A tryptophan sits in a loop of the target, a bacterial MxaD family protein, at a site that mixes nonpolar side chains with charged ones. Here a 63-residue minibinder is altered at one or two positions at a time.

Target sequence: MEIVELQELLPHSVKSVWEIISDVTRSDWVPAVDEISETDGIRSFSMEGIGEIQEKILVNDGGNHRLQYSAIKTPNPLEHHLATIQLTQEEGKCLFTWTTEIAPERAAATVEQGMKVSLDGLKHVLSRAD

Starting binder: MGPFKRRALEIQDILRRKIEQLEREGADPFVISQFKQLLQRAIDLANGAPEDDDGPVYFFPQQ

The predicted pose of the binder on its target:
């Protein structure tokens, strides 16, 4: 099992970042994702030619600005996946911490790269909203 | 060629076709750049794999 973590201080309020993150069907910040649907706490989406993904939303805590979810269906099944986004107020900015537990180990580098691409998408959407 | 490298090359083809489509449509350059980063990952997967790797490719969007 590997743990991947991205941490970045975003020049945006926690509230602004949380409004995007907590909307679990919002796909405008994630590359190549078709429309996201959600039923019974499971969000479903796909990428053409790659396959379908289902993620179970485990925690969506607006009080602590914490989102936690697990990929339960992926194009090639994972052995383990648990992702957490935690937002922390740092003066007028938002400390964004994205941690993913992943197995098998060989999946970790590709998952990390995808997380970086999506974080850039989040920053892009945030900058356009300001 | 083993199935790992074969699948990574298939993913490259999917991404290249999508990038070409987005370029023809005049899509947002930022969106095109995201797909190019995904393409680079698929290229790195194929180049880094032993020729006879028979394992699965784990490649899907993250959010």
């Amino acid at each position: 099992m590997e743990i991947v973590e991205l941490q970045e201080l975003l020049p945006h309020s926690v509230k602004s970042v949380w409004e995007i993150i907590s909307d679990v069907t919002r796909s405008d910040w994630v590359p190549a994702v078709d429309e996201i649907s959600e039923t019974d706490g499971i969000r479903s989406f796909s990428m053409e030619g790659i396959g379908e993904i289902q993620e179970k939303i485990l925690v969506n805590d607006g009080g602590n600005h914490r989102l936690q979810y697990s990929a339960i269906k992926t194009p090639n099944p994972l052995e383990h996946h648990l992702a957490t986004i935690q937002l922390t107020q740092e003066e007028g900015k938002c400390l964004f911490t994205w941690t993913t537990e992943i197995a098998p180990e060989r999946a970790a580098a590709t998952v990390e790269q995808g997380m970086k691409v999506s974080l850039d998408g989040l920053k892009h959407v945030l900058s356009r909203a300001d | 060629m083993g199935p790992f490298k074969r699948r990574a090359l298939e993913i490259q083809d999917i991404l290249r076709r999508k990038i070409e489509q987005l370029e023809r449509e005049g899509a947002d350059p930022f969106v095109i750049s995201q797909f190019k980063q995904l393409l680079q990952r698929a290229i790195d997967l194929a180049n880094g794999a032993p020729e006879d790797d028979d394992g699965p490719v784990y490649f899907f969007p993250q959010q």

All structures and binding effects here come from computation, not measurement. Each variant is made from the incumbent, the best binder so far, and replacements always refer to binder residues.

## Variant 1: F30H and P61W

Problem: Judge the F30H/P61W variant: does predicted binding drop?

Solution: Yes, sharply. Binder H30 keeps target H124 but loses D120 and G121. Binder P61 rests on target V33, F45 and M47; tryptophan leaves V33 and spreads onto residues including I53 and P75, which binder F60 loses. Crowding is plausible, though neither replacement is isolated.

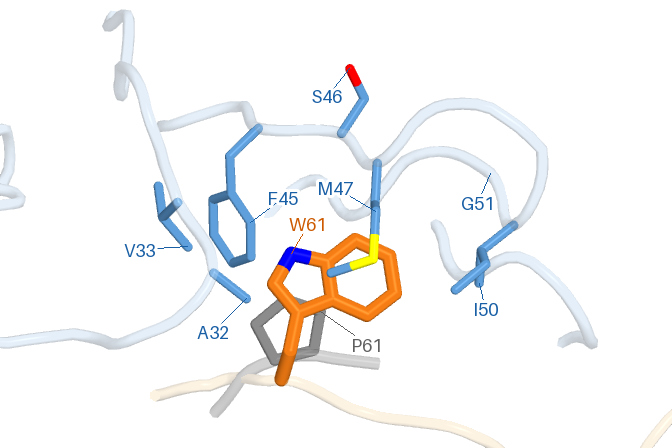
P61W, with the old side chain gray and the new orange, among target residues including V33, F45 and M47 in blue. The close-ups each come from a single predicted structure, whose polar contacts are dashed; the text goes by what most predictions agree on, which may be fewer bonds.

## Variant 2: L15N and F35P

Problem: Do L15N and F35P make the modelled association less stable?

Solution: Yes, it becomes less stable. In the binder's first helix, N15 only grazes target M47, where leucine packed. In its second, P35 loses target A32. Both remove nonpolar contact, and proline may also distort the helix.

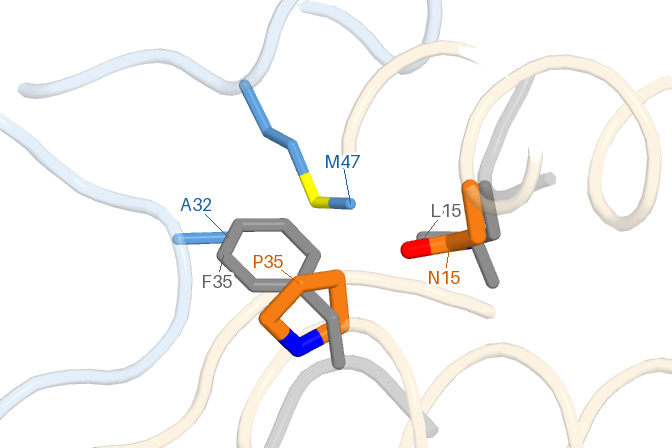
F35P and L15N beside target A32 and M47.

## Variant 3: F30E and Q62N

Problem: Is F30E/Q62N a stronger or weaker binder than the incumbent?

Solution: Much weaker, by prediction. In the binder's tail, N62 keeps the backbone hydrogen bond to target S118 but loses V111, G114 and M115, perhaps through shorter reach. Binder E30 retains only target H124 and brings negative charge toward D120.

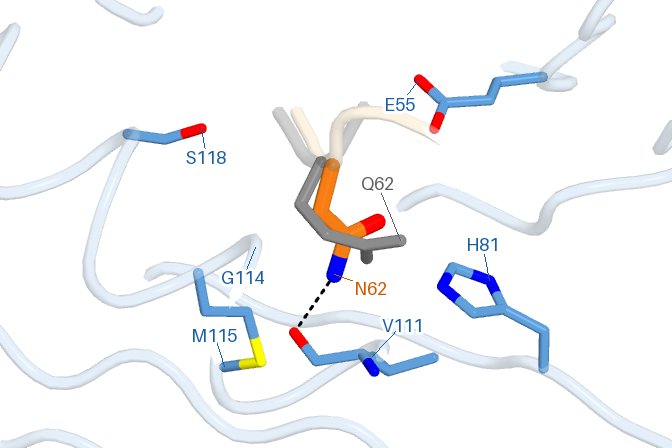
Q62N with target V111, G114, M115 and S118.

## Variant 4: G55M

Problem: Judge the G55M variant: does computed binding drop?

Solution: No, it holds steady. Methionine in this binder loop lies against target R106, which glycine hardly reaches. The added contact brings no clear benefit, so the incumbent stays.

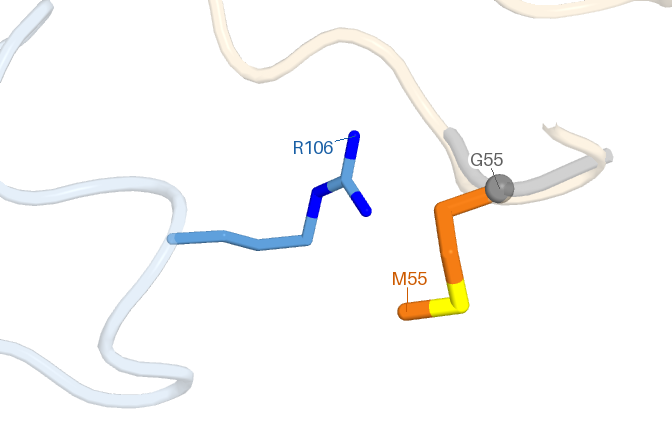
G55M beside target R106.

## Variant 5: F30L and Q34R

Problem: Do F30L and Q34R make the predicted association less stable?

Solution: Yes, far less stable. Binder R34 keeps target P31 and V117, adding G121 and a hydrogen bond to the target's D28 backbone. Binder L30 holds only target H124. Lost aromatic packing may outweigh the new bond, or arginine may itself fit poorly.

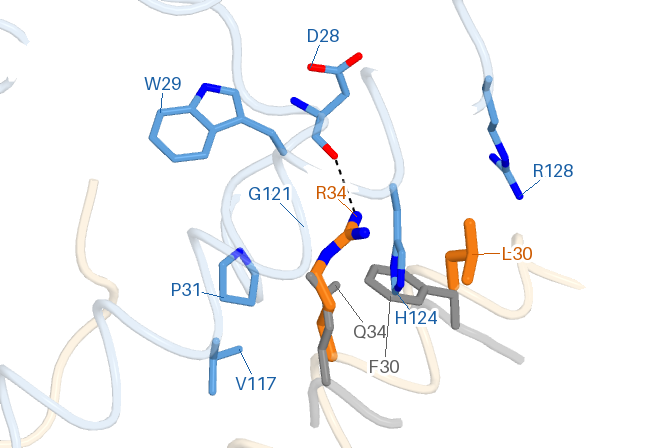
Q34R and F30L with target D28, P31, V117 and H124.

## Variant 6: V57Y and F60R

Problem: Is V57Y/F60R expected to bind more strongly or weakly than the incumbent?

Solution: Much more weakly. Binder Y57 preserves the backbone hydrogen bond to target N76. Binder R60 gains a salt bridge with target E55 but abandons T74, P75 and L78, suggesting that charge is a poor substitute for packing on this largely nonpolar patch.

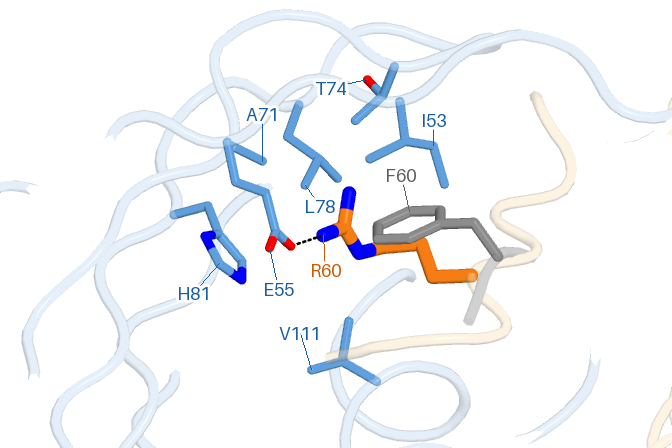
F60R with target I53, E55, T74 and L78.

## Variant 7: F35Y

Problem: Judge the F35Y variant: does predicted binding fall?

Solution: No, it holds steady. Either ring rests on target A32, and the added hydroxyl finds no target partner. The incumbent keeps phenylalanine.

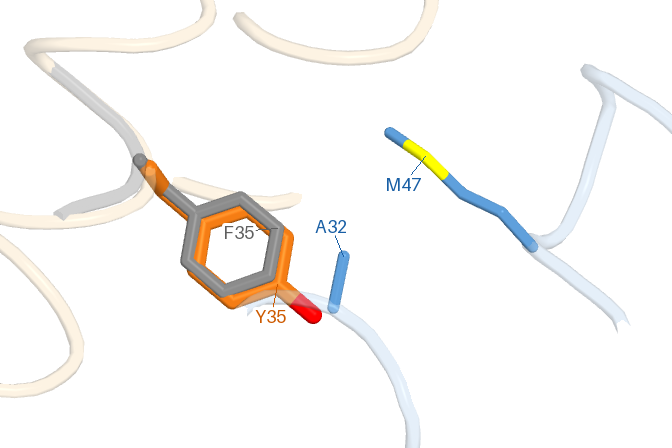
F35Y near target A32 and M47.

## Variant 8: P61I

Problem: Does P61I make the modelled complex less stable?

Solution: Yes, stability declines. Isoleucine keeps target M47 but trades V33 and F45 for P31 and A32, while binder Q63 also loses target F45. Proline's compact, rigid ring probably helps seat the tail.

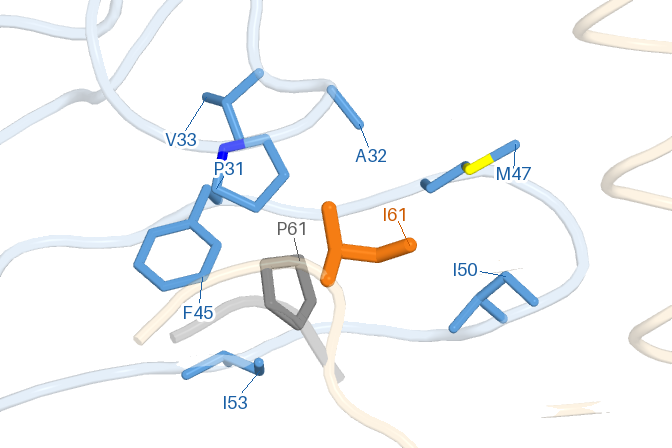
P61I among target P31, A32, V33, F45 and M47.

## Variant 9: Q37T

Problem: Is Q37T a stronger or weaker binder than the incumbent?

Solution: Neither; it is predicted to be about on par. Binder T37, in the second helix, keeps target V117 but loses the backbone hydrogen bond to Q113. That bond may matter little, or binder L38's new contact with target V117 may compensate.

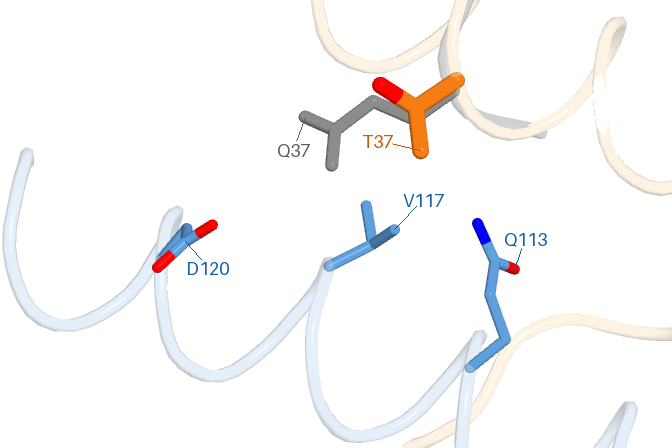
Q37T with target Q113, V117 and D120.

## Variant 10: R41K and Q62K

Problem: Judge the R41K/Q62K variant: does computed binding drop?

Solution: Yes, it drops. Binder K41 loses the hydrogen bond to target T110. Binder K62 leaves the target helix for a salt bridge with E55, landing near the target's like-charged R43, and binder Q63 loses target W29. The rearranged tail may be the cost.

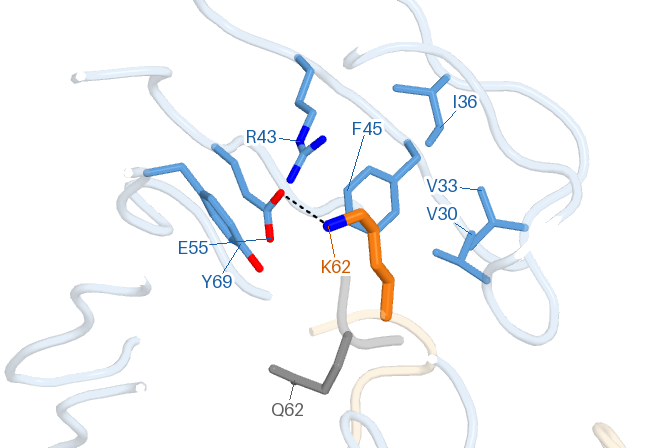
Q62K with target V30, R43, F45 and E55.

## Variant 11: L15V and D53S

Problem: Do L15V and D53S destabilize the predicted association?

Solution: Yes, greatly. The shorter binder V15 scarcely reaches target M47. Binder S53, in a loop, gives up the salt bridge with target R106, and binder F4 loses that arginine too. Two separate patches loosen, so this variant alone cannot assign blame.

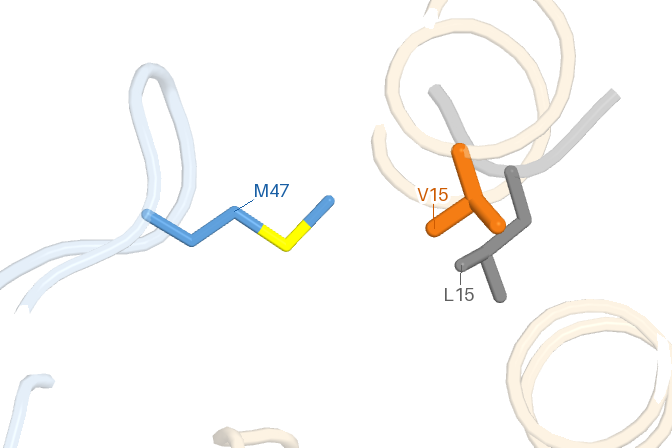
L15V beside target M47.

## Variant 12: Q37K and Q63F

Problem: Is Q37K/Q63F a stronger or weaker binder than the incumbent?

Solution: Stronger, by prediction, and it becomes the incumbent. Binder K37 keeps target V117 and forms a salt bridge with D120. The terminal F63 retains glutamine's packing against target W29, V30, R43 and F45 and adds S27, V33 and I36; the backbone hydrogen bond to Y69 survives, while that to R43 goes. A ring seems to suit this largely nonpolar pocket, but either replacement could supply the gain.

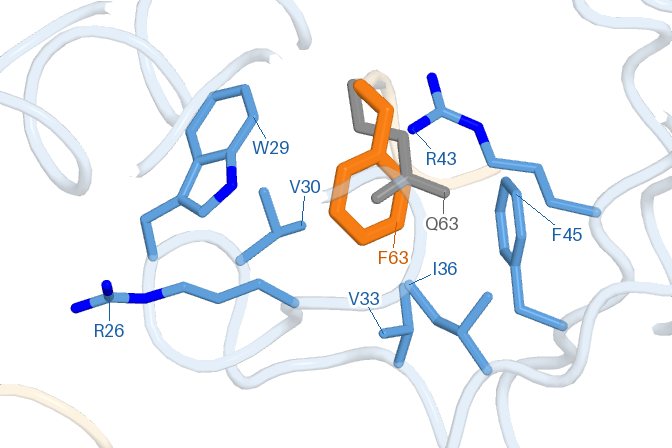
Q63F among target W29, V30, V33, I36, R43 and F45.

## Variant 13: L15D and D28E

Problem: Judge the L15D/D28E variant: does modelled binding drop?

Solution: Yes, it falls. Binder D15 loses target M47, an unlikely partner for a carboxylate. In the loop between the binder's helices, E28 keeps aspartate's charge yet loses the salt bridge with target R128, suggesting that geometry matters too.

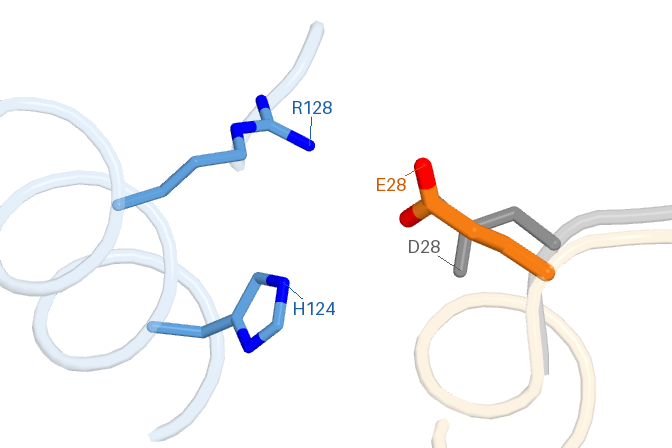
D28E near target H124 and R128.

## Variant 14: D53S and F60M

Problem: Do D53S and F60M make the computed association less stable?

Solution: No, stability is about the same. Binder M60 loses target I53 but still covers T74, P75 and L78. The salt bridge to target R106 disappears again, while binder K18 gains one with target E48. This hints that L15V was the costlier change in variant 11. Neither replacement is kept.

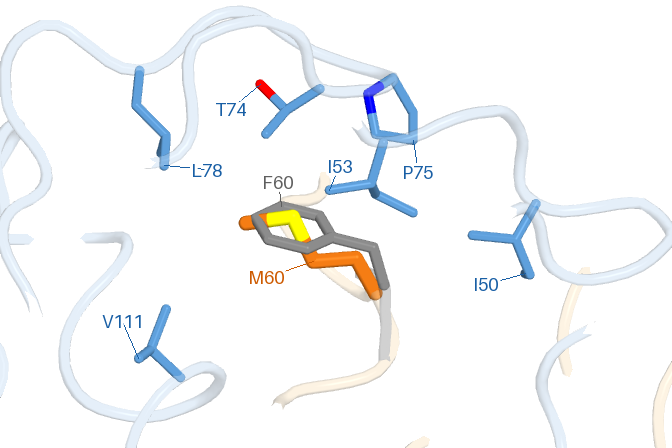
F60M with target I53, T74, P75 and L78.

## Variant 15: R41I

Problem: Is R41I predicted to be stronger or weaker than the incumbent?

Solution: Stronger, and it is carried forward. In the binder's second helix, isoleucine keeps target Q113 but gives up arginine's packing and hydrogen bond with T110. Binder L38 gains target M47. A compact nonpolar residue may let the helix settle better, though the contacts do not fully explain the gain.

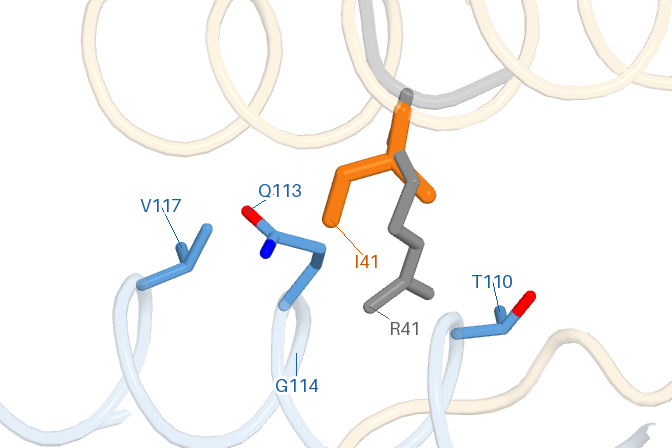
R41I with target T110, Q113, G114 and V117.

## Variant 16: K18V and F30S

Problem: Judge the K18V/F30S variant: does predicted binding drop?

Solution: Yes, it drops. Binder V18 trades a salt bridge with target E48 for contact with A32. Binder S30 hydrogen-bonds to target D120 but loses the ring's packing on P31, G121 and H124. The salt bridge to target R128 also breaks. The gains apparently cannot cover these losses.

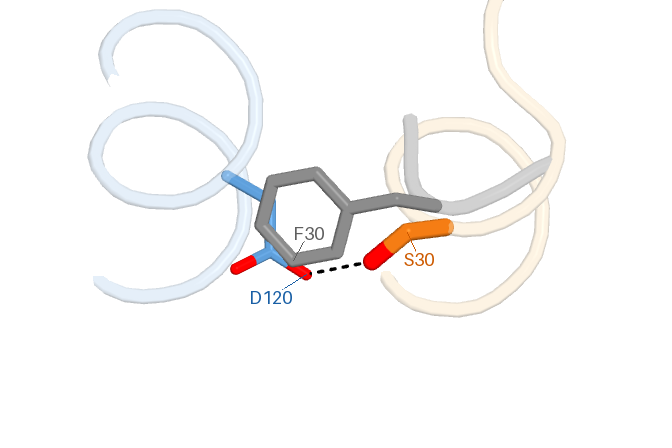
F30S near target D120, with the old binder laid onto the new pose.

## Variant 17: P3A

Problem: Does P3A make the modelled association less stable?

Solution: No, stability is much the same. Neither residue makes lasting target contact from this spot early in the binder's first helix, and the incumbent stays.

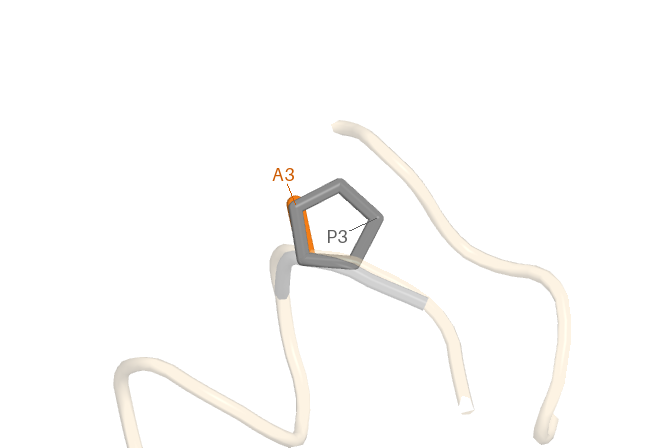
P3A, with no target residue close enough to draw.

## Variant 18: F30H and G55W

Problem: Is F30H/G55W a stronger or weaker binder than the incumbent?

Solution: Neither; it is computed to be about level, and is not kept. Binder H30 again holds only target H124, while W55 adds packing against target P104 and R106. Either the tryptophan offsets a loss or histidine is tolerable here.

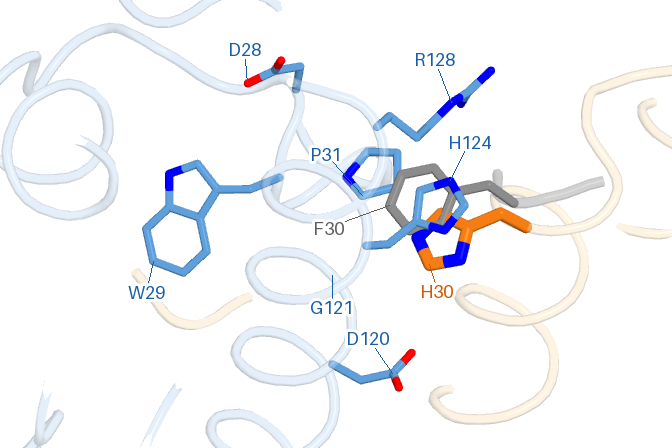
F30H with target P31, D120, G121 and H124.

## Variant 19: Y58L

Problem: Judge the Y58L variant: does expected binding drop?

Solution: No, it holds steady, leaving the incumbent in place. In the binder's tail, leucine loses target R106 but keeps N76, L78, P104 and A107. Nonpolar bulk appears sufficient without an aromatic ring.

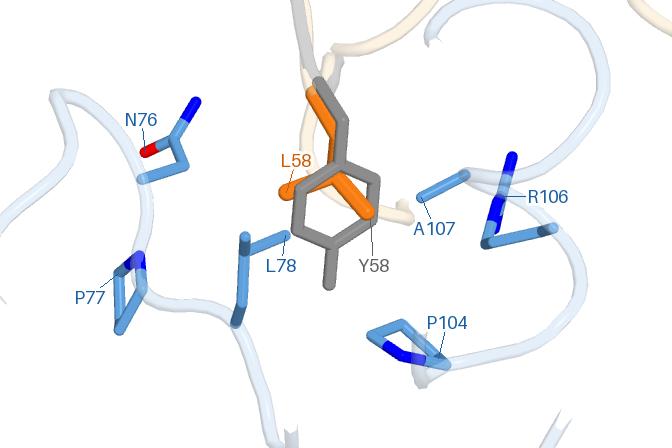
Y58L with target N76, L78, P104, R106 and A107.

## What the target wants

The best design is variant 15, carrying Q37K, R41I and Q63F. It is predicted to bind far better than the start, with a confidently modelled interface.

Final binder: MGPFKRRALEIQDILRRKIEQLEREGADPFVISQFKKLLQIAIDLANGAPEDDDGPVYFFPQF

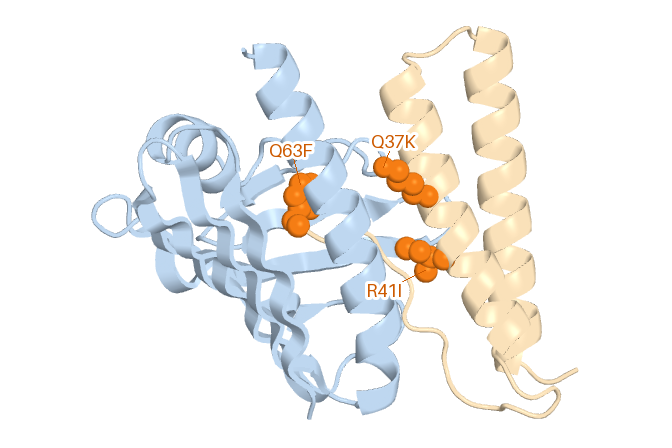
The final complex, with the target pale blue, the binder pale orange and side chains that differ from the start as orange spheres.

The predictions favor a closely packed binder tail: nonpolar bulk at 58 and 60 against target L78, proline at 61 against target F45, glutamine at 62 along the target helix, and phenylalanine at 63 beside target W29. That phenylalanine is supported only together with binder K37, which pairs with target D120.

On the binder's helices, they favor leucine at 15 against target M47, isoleucine at 41 against target Q113, and an aromatic ring at 35 against target A32. Phenylalanine is the safest choice at binder position 30, facing target H124.

They argue against bulkier residues at binder position 61 and, from paired replacements only, against shorter or polar residues at 15, nonaromatic ones at 30, proline at 35, arginine at 60, and asparagine or lysine at 62. Above all, they discourage giving up established packing for a new hydrogen bond or salt bridge.